Client: A leucine in one of the target's loops has side chains from both helix 1 and helix 2 of my binder gathered around it. The target is a DNA primase from Embleya, possibly just one domain: MTAEHAEWGDEPLLAMPPLKIRALREAVAVLSPTYLPEFQQEEDEALDWVAENLQPNAVRLFLRKWAVFVAIERRPALARRLRELERVVARSHDPEEIREAGTEIGRLRAEAHREIAGE

My starting design is this 69-residue minibinder: MEEAKKIFEKMEKILEKYKDEDPDVVERLNDKLREHLKKVLKKFGMPKKFIKMLDDGEDIEKILKELLK

Predicted starting complex, target first:
Amino acid sequence: MTAEHAEWGDEPLLAMPPLKIRALREAVAVLSPTYLPEFQQEEDEALDWVAENLQPNAVRLFLRKWAVFVAIERRPALARRLRELERVVARSHDPEEIREAGTEIGRLRAEAHREIAGE
Amino acid sequence: MEEAKKIFEKMEKILEKYKDEDPDVVERLNDKLREHLKKVLKKFGMPKKFIKMLDDGEDIEKILKELLK
């Protein structure tokens, strides 16, 4: 069973952008413009980290987070699935339902991380 | 003093790493590095002329080159 690729079956709205600030910002602007304020806030926080800690690679975690976001959002069916699961976690009163949804969220995000790593 | 030079060298490397980013990103990083550099100059008691160069708006790469002479 190749469930990981079956869940990536819809056609993406955009090619996956390179791991660069401008490329990801442009993708977020096209796919999910309501997230631009959060993107820009986290970009500024990442630049604070670079400047305060003198760690030139501190932006890497910020870029990977938003690359995962774009990898999901560029696929509409996947994005809707993820939102459904997040609603279950937020609104359910059943601990087992919450746990199962959280497990599936984790699986979907791990698959997106593997896609960013080139798998 | 050698600790301070290592810090100045790290700042130069960061500026080089990000030089080709979008201009607004570079500008924001420069502002943040200028604030950090000011704290370092005070911490290590560097000549007051360097704080003046920062306050006068001189380019941070020029200031760092002067510090590393």

Consultant: That is the target's Leu54. Beside it lies a nonpolar stretch including Leu47, Val50 and Ala51, flanked by the acidic Glu43, Asp44 and Asp48. Every structure and binding verdict here is computed, not measured. Each step is compared with the incumbent, the best design so far.

Client: How is binding affected by changing the binder's Leu29 to Arg?

Consultant: Negatively, and by a lot, in the prediction. Leu29, on helix 2, only grazes the target's Leu47, Val50 and Ala51, yet with arginine no reliable pose emerges. A long charged side chain probably suits that nonpolar surface poorly.

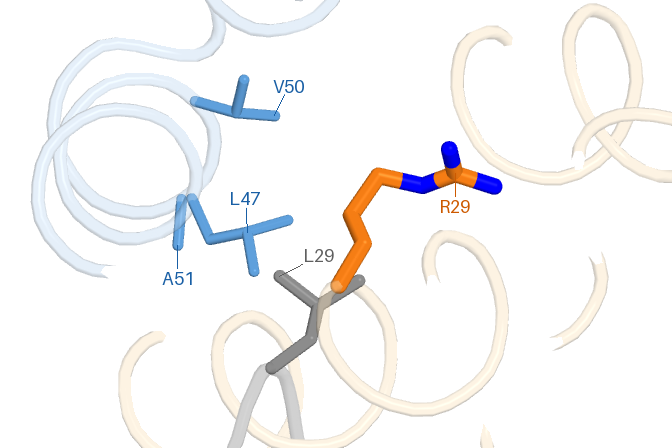
Leu29 to Arg near the target's Leu47, Val50 and Ala51, with the old side chain gray, the new one orange and target residues blue. Here and below, any dashes link polar atoms that lie close in one sampled model; a bond that most other predictions lack is treated as absent in the text.

Client: Imagine a version differing only by Glu21 to Phe, on helix 1. How does its affinity compare?

Consultant: Predicted affinity is lower. The glutamate brushes the target's Lys20 and Ile21, whereas the ring rests on target Val59. Elsewhere, the binder's Lys17 comes near the like-charged target Arg60, which may offset the new packing.

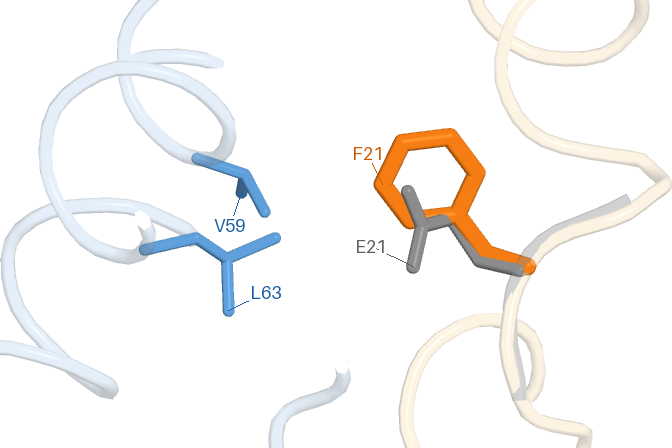
Glu21 to Phe near the target's Val59 and Leu63, with the old binder laid onto the new pose.

Client: Assume Leu33 to Gln, on helix 2. Is binding predicted to drop?

Consultant: Yes, steeply. Both residues lie against the target's Ala51, but the binder's Met11 and His36 lose their hold on target Leu54. A polar amide may unsettle this greasy corner.

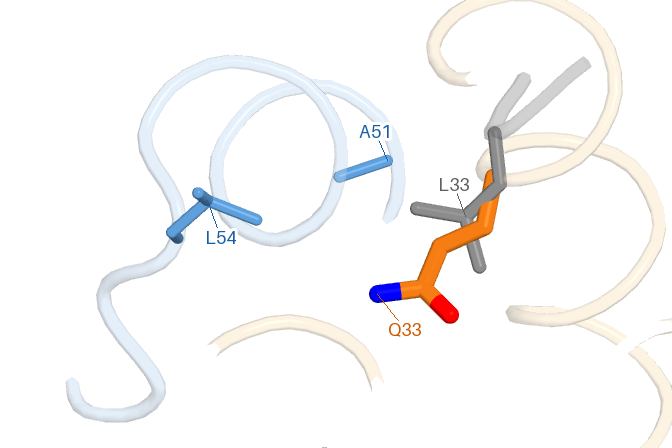
Leu33 to Gln beside the target's Ala51 and Leu54.

Client: True or false: Lys17 to Asp, on helix 1, boosts affinity.

Consultant: False; modelled affinity goes down. Lysine lies against the target's Pro56 and hydrogen-bonds to its Asn57. Aspartate keeps no lasting contact, plausibly because it is too short.

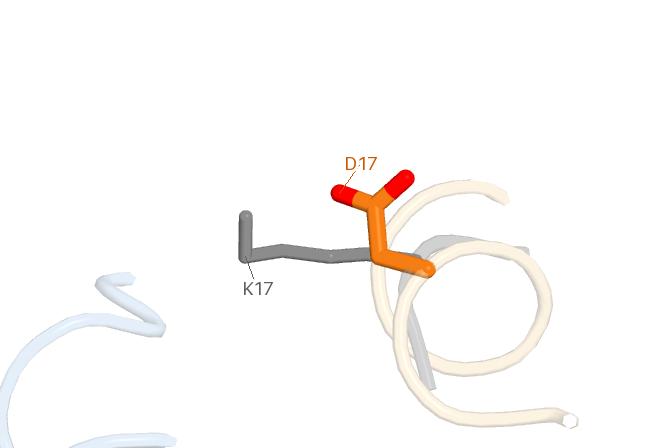
Lys17 to Asp, with the old binder laid onto the new pose and no target residue close enough to draw.

Client: Does Met11 to Lys, on helix 1, leave affinity intact?

Consultant: No, predicted affinity falls sharply. Lysine still touches the target's Leu54 and adds a hydrogen bond to the backbone of its Ala51, but the binder's Val25 leaves target Leu47 and His36 leaves Leu54. The bond seemingly cannot pay for a charge amid nonpolar packing.

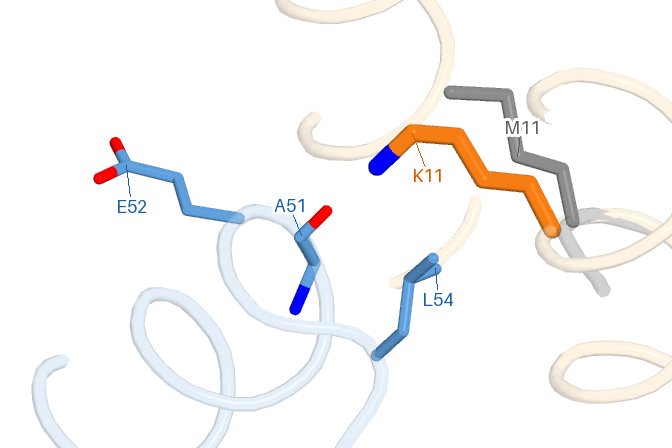
Met11 to Lys near the target's Ala51, Glu52 and Leu54.

Client: Is the Glu21 to Met variant a stronger binder?

Consultant: No, it is predicted to be weaker. Methionine turns a glancing contact with the target's Ile21 into real packing, while the binder's Ile14 loses target Pro56. Again, a greasier residue here brings no net benefit.

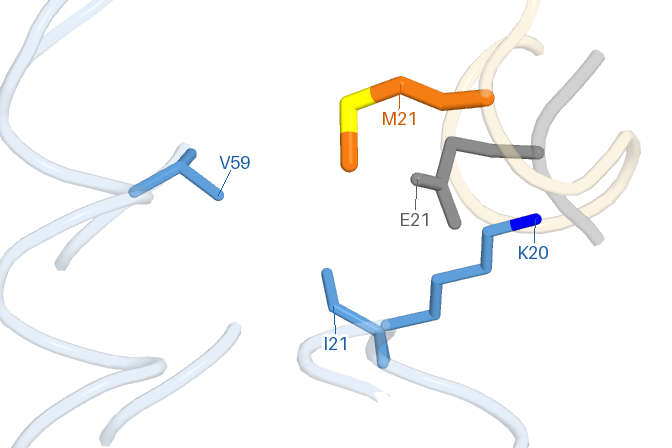
Glu21 to Met near the target's Lys20, Ile21 and Val59.

Client: What about Arg28 to Asn together with Lys32 to Met, both on helix 2?

Consultant: Predicted binding suffers badly. Arg28 forms a salt bridge with the target's Glu43, and Lys32 with its Asp44 and Asp48. Without them the binder docks differently: Asn28 bonds to the backbone of target Leu19 and Ile21, and Met32 meets Ile21, Leu47 and Val59. The charges may help position the helix, though neither substitution can be blamed alone.

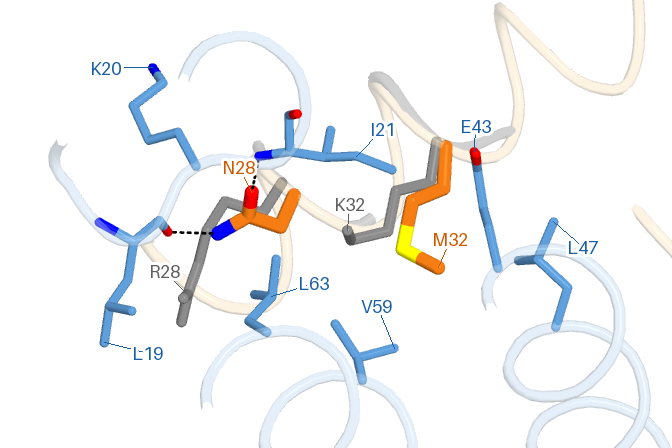
Arg28 to Asn and Lys32 to Met near the target's Leu19, Ile21, Glu43 and Leu47, with the old binder laid onto the new pose.

Client: Picture Val25 to Phe, on helix 2, as the only change. How does affinity compare?

Consultant: It is predicted to be higher. Valine reaches the target's Ile21 and Leu47; phenylalanine keeps both and extends to Glu43 and Val59. The ring appears to fill a largely nonpolar space that valine leaves open. This design becomes the incumbent.

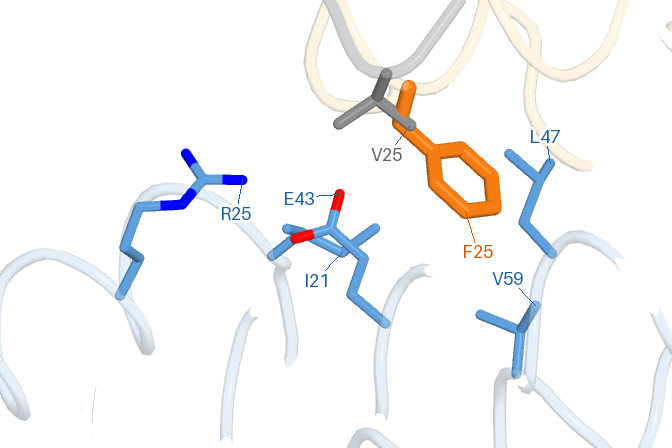
Val25 to Phe among the target's Ile21, Glu43, Leu47 and Val59.

Client: With Phe25 in place, suppose Glu21 to Phe returns. Does predicted binding drop?

Consultant: Yes, and heavily. In this incumbent, Glu21 rests on the target's Lys20 and Ile21 and hydrogen-bonds to the latter's backbone. The ring trades all that for target Val59, and the binder's Asp22 loses its salt bridge to target Arg25.

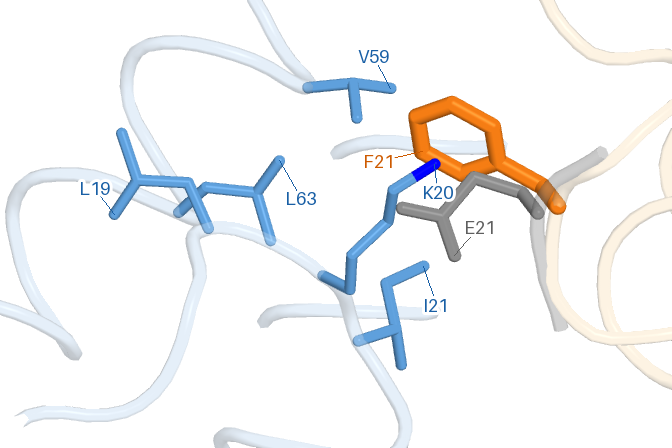
Glu21 to Phe near the target's Lys20, Ile21 and Val59.

Client: True or false: Arg28 to Asp raises affinity.

Consultant: False; computed affinity plunges. Arg28 now pairs with the target's Glu43 and Asp44 and leans on its Leu47. Aspartate yields no trustworthy pose, presumably because it sets acid against acid.

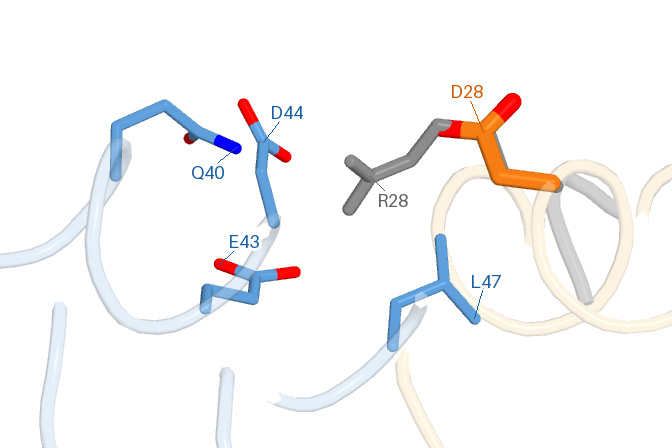
Arg28 to Asp near the target's Glu43, Asp44 and Leu47, with the variant laid onto the earlier design's pose.

Client: Does affinity survive Leu29 to Ile?

Consultant: No, the prediction shows a large drop. Leucine sits against the target's Leu47, while isoleucine touches Val50 instead. The contacts hardly explain so big a loss, but shape evidently matters here as well as greasiness.

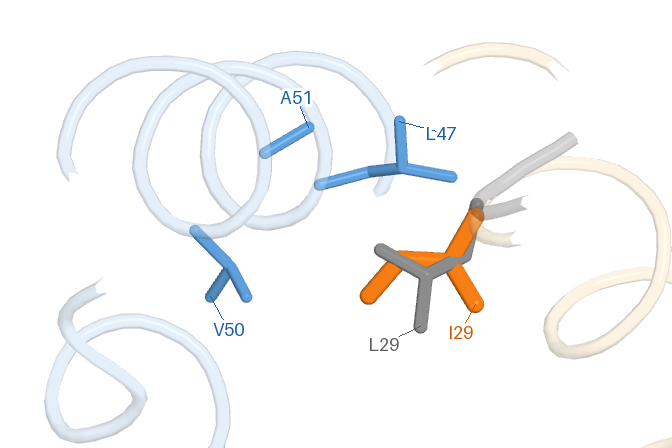
Leu29 to Ile beside the target's Leu47, Val50 and Ala51.

Client: Does Ile7 to Leu, on helix 1, with Phe25 to Tyr make a stronger binder?

Consultant: No, a far weaker one is predicted. Ile7 touches the target's Leu54 and Phe25 sits between its Ile21, Leu47 and Val59, but the variant has no dependable pose. This step cannot say which substitution is responsible.

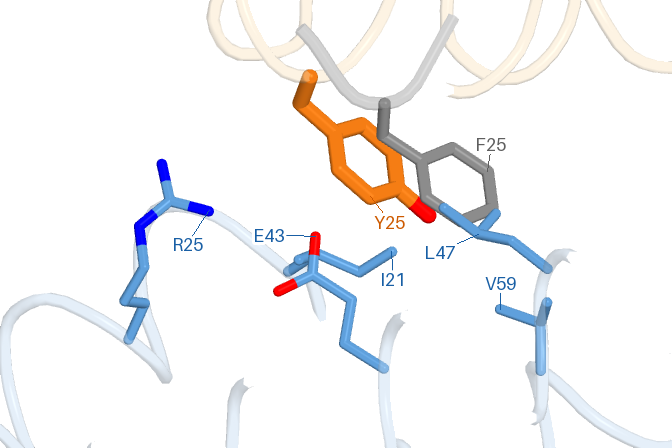
Phe25 to Tyr near the target's Ile21, Glu43, Leu47 and Val59.

Client: How does binding respond to Glu21 to Asn?

Consultant: Very poorly, in the prediction. Glutamate's contacts with the target's Lys20 and Ile21 give way to no convincing pose at all. Polarity alone seems insufficient; length or charge may count.

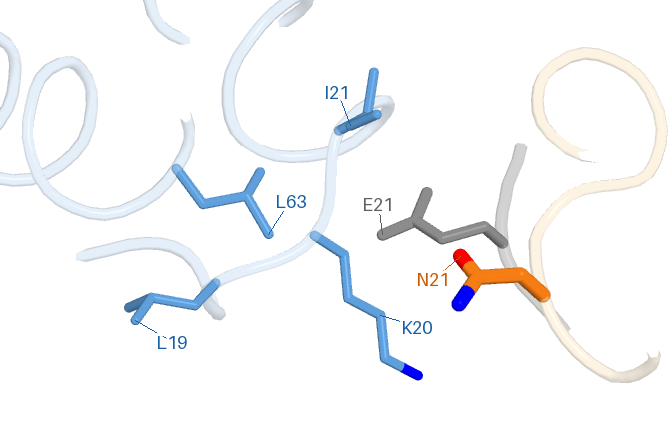
Glu21 to Asn near the target's Leu19, Lys20 and Ile21.

Client: Imagine only Phe25 to Met. Where does affinity land?

Consultant: Far below the incumbent's, as modelled. Methionine keeps the target's Ile21 and Leu47 but misses Glu43 and Val59, much as valine does. The binder's Asp22 also loses a salt bridge to target Arg22. The ring's breadth looks important.

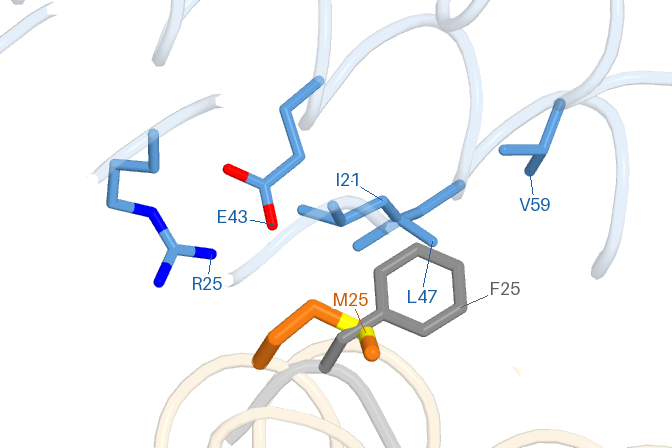
Phe25 to Met among the target's Ile21, Glu43, Leu47 and Val59.

Client: Assume Tyr18 to Ile, on helix 1, along with Arg28 to His. Is a drop predicted?

Consultant: No, binding is predicted to rise. Isoleucine stays on the target's Pro56, giving up tyrosine's hydrogen bond to that backbone and its contact with Val59. Histidine replaces the salt bridges to target Glu43 and Asp44 with hydrogen bonds and close packing, and retains Leu47. The binder's Ile14 also gains target Gln55 and Pro56. Smaller side chains may allow a snugger fit, but the credit belongs to the pair. Both enter the incumbent, alongside Phe25.

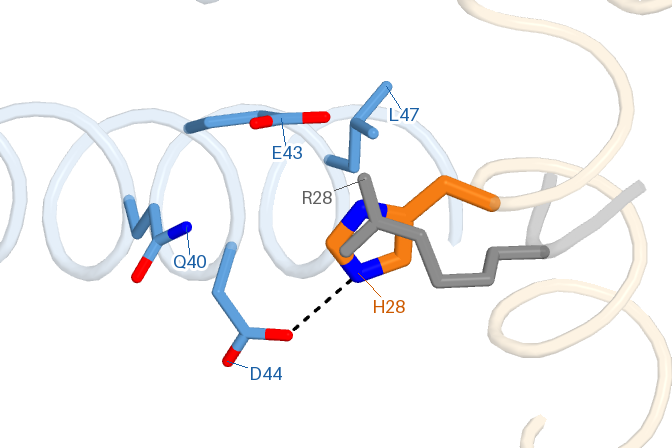
Arg28 to His beside the target's Glu43, Asp44 and Leu47.

Client: True or false: Glu21 to Arg, with Asp22 to Glu in the adjoining loop, improves affinity.

Consultant: False; predicted affinity declines. Glu21 now forms a salt bridge with the target's Arg60, which arginine forfeits while keeping a backbone hydrogen bond to target Lys20. Glu22 gains a salt bridge to Lys20 but loses aspartate's bond to the backbone of target Ile21. Either loss could contribute.

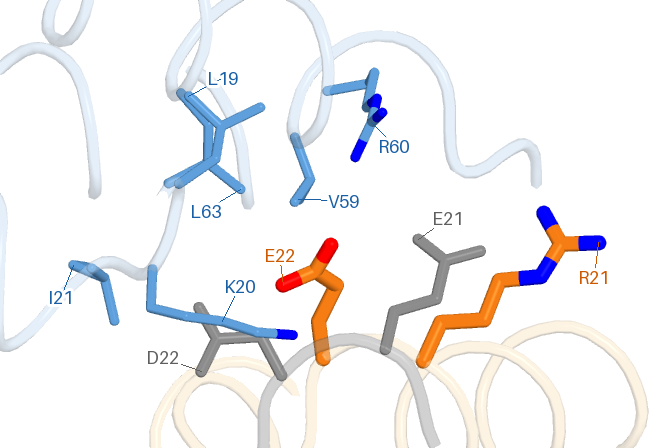
Glu21 to Arg and Asp22 to Glu near the target's Lys20, Ile21 and Arg60.

Client: Is affinity preserved by Met11 to Leu plus Asp24 to Leu, on helix 2?

Consultant: No, a severe drop is predicted. Met11 rests on the target's Leu54 and Asp24 on its Arg22, and the variant finds no credible pose. Removing an acid beside an arginine could hurt, as could reshaping the Leu54 contact.

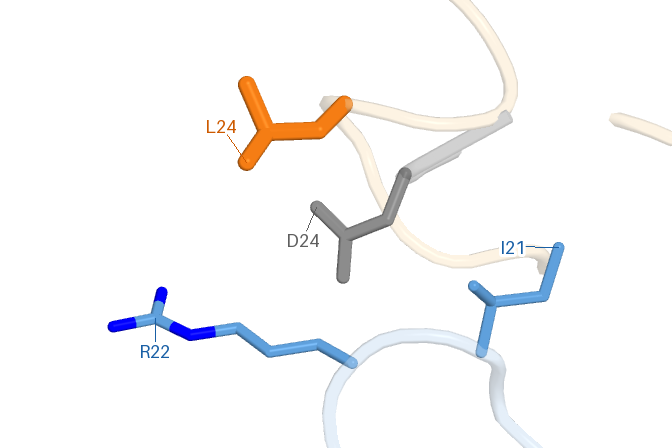
Asp24 to Leu near the target's Ile21 and Arg22.

Client: Is Phe25 to Tyr, by itself, stronger than the incumbent?

Consultant: No, it is computed to be much weaker. Tyrosine keeps the ring's current partners, the target's Ile21, Leu47, Val59, Phe62 and Leu63, and adds Glu43. However, the binder's His28 loses its packing on both target acids and its hydrogen bond to Asp44. The hydroxyl may crowd the pocket's edge.

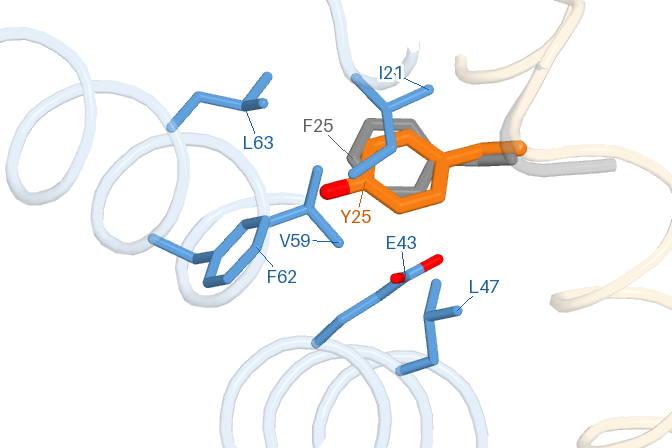
Phe25 to Tyr among the target's Ile21, Glu43, Leu47, Val59, Phe62 and Leu63.

Client: How is binding affected by Glu21 to Trp with His36 to Val, on helix 2?

Consultant: Very negatively, the prediction says. Tryptophan gives up the target's Lys20 and Arg60 for Pro56 and Val59, while the binder's Lys17 leaves Pro56. Valine keeps target Ala51 but lacks histidine's reach to Glu52. The loss echoes earlier substitutions of Glu21, though the two effects are not separable.

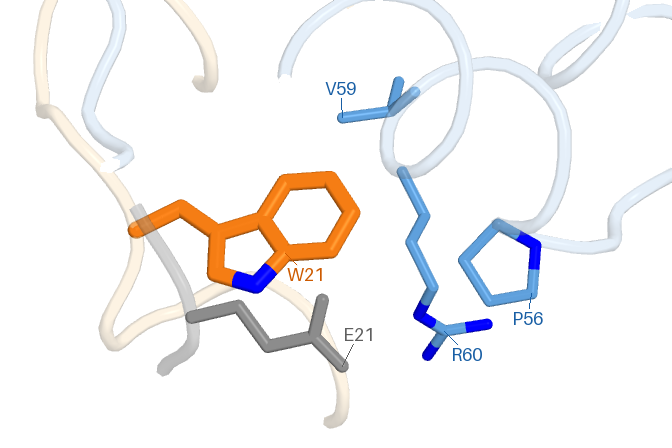
Glu21 to Trp near the target's Pro56, Val59 and Arg60.

Client: Which design comes out best overall?

Consultant: The one carrying Tyr18 to Ile, Val25 to Phe and Arg28 to His. It is predicted to bind far better than the start, with a confidently modelled interface: MEEAKKIFEKMEKILEKIKDEDPDFVEHLNDKLREHLKKVLKKFGMPKKFIKMLDDGEDIEKILKELLK

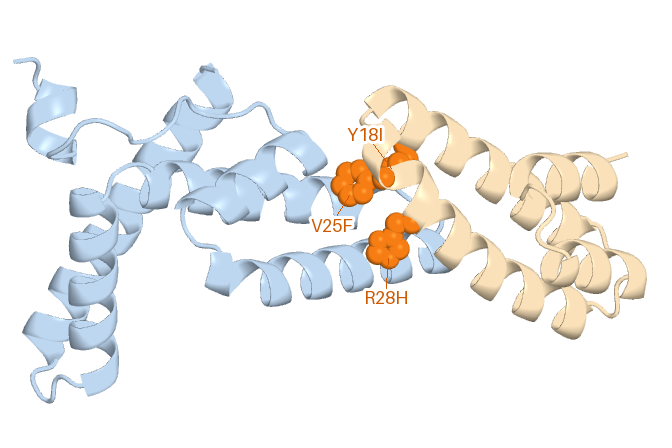
The final complex, with the target pale blue, the binder pale orange and side chains that differ from the start as orange spheres.

Client: So what does this target want from a binder?

Consultant: The predictions favor phenylalanine at binder position 25, filling the pocket of target Ile21, Leu47, Val59, Phe62 and Leu63; valine, methionine and tyrosine all fare worse. They favor nonpolar packing along the neighboring surface: Leu29 on target Leu47, Leu33 on Ala51, and Met11 and Ile14 around Leu54.

At the edges, they favor Lys32 and a hydrogen-bonding residue at 28 facing the target's acids, with His28 supported only in company with Ile18. Lys17 supplies reach to target Pro56, and Glu21, between target Lys20 and Arg60, outdoes every replacement tried. Avoid an acid at 28, charged or polar groups at 11, 29 and 33, and greasy substitutes at 21. Even leucine to isoleucine at 29 carries a large predicted cost.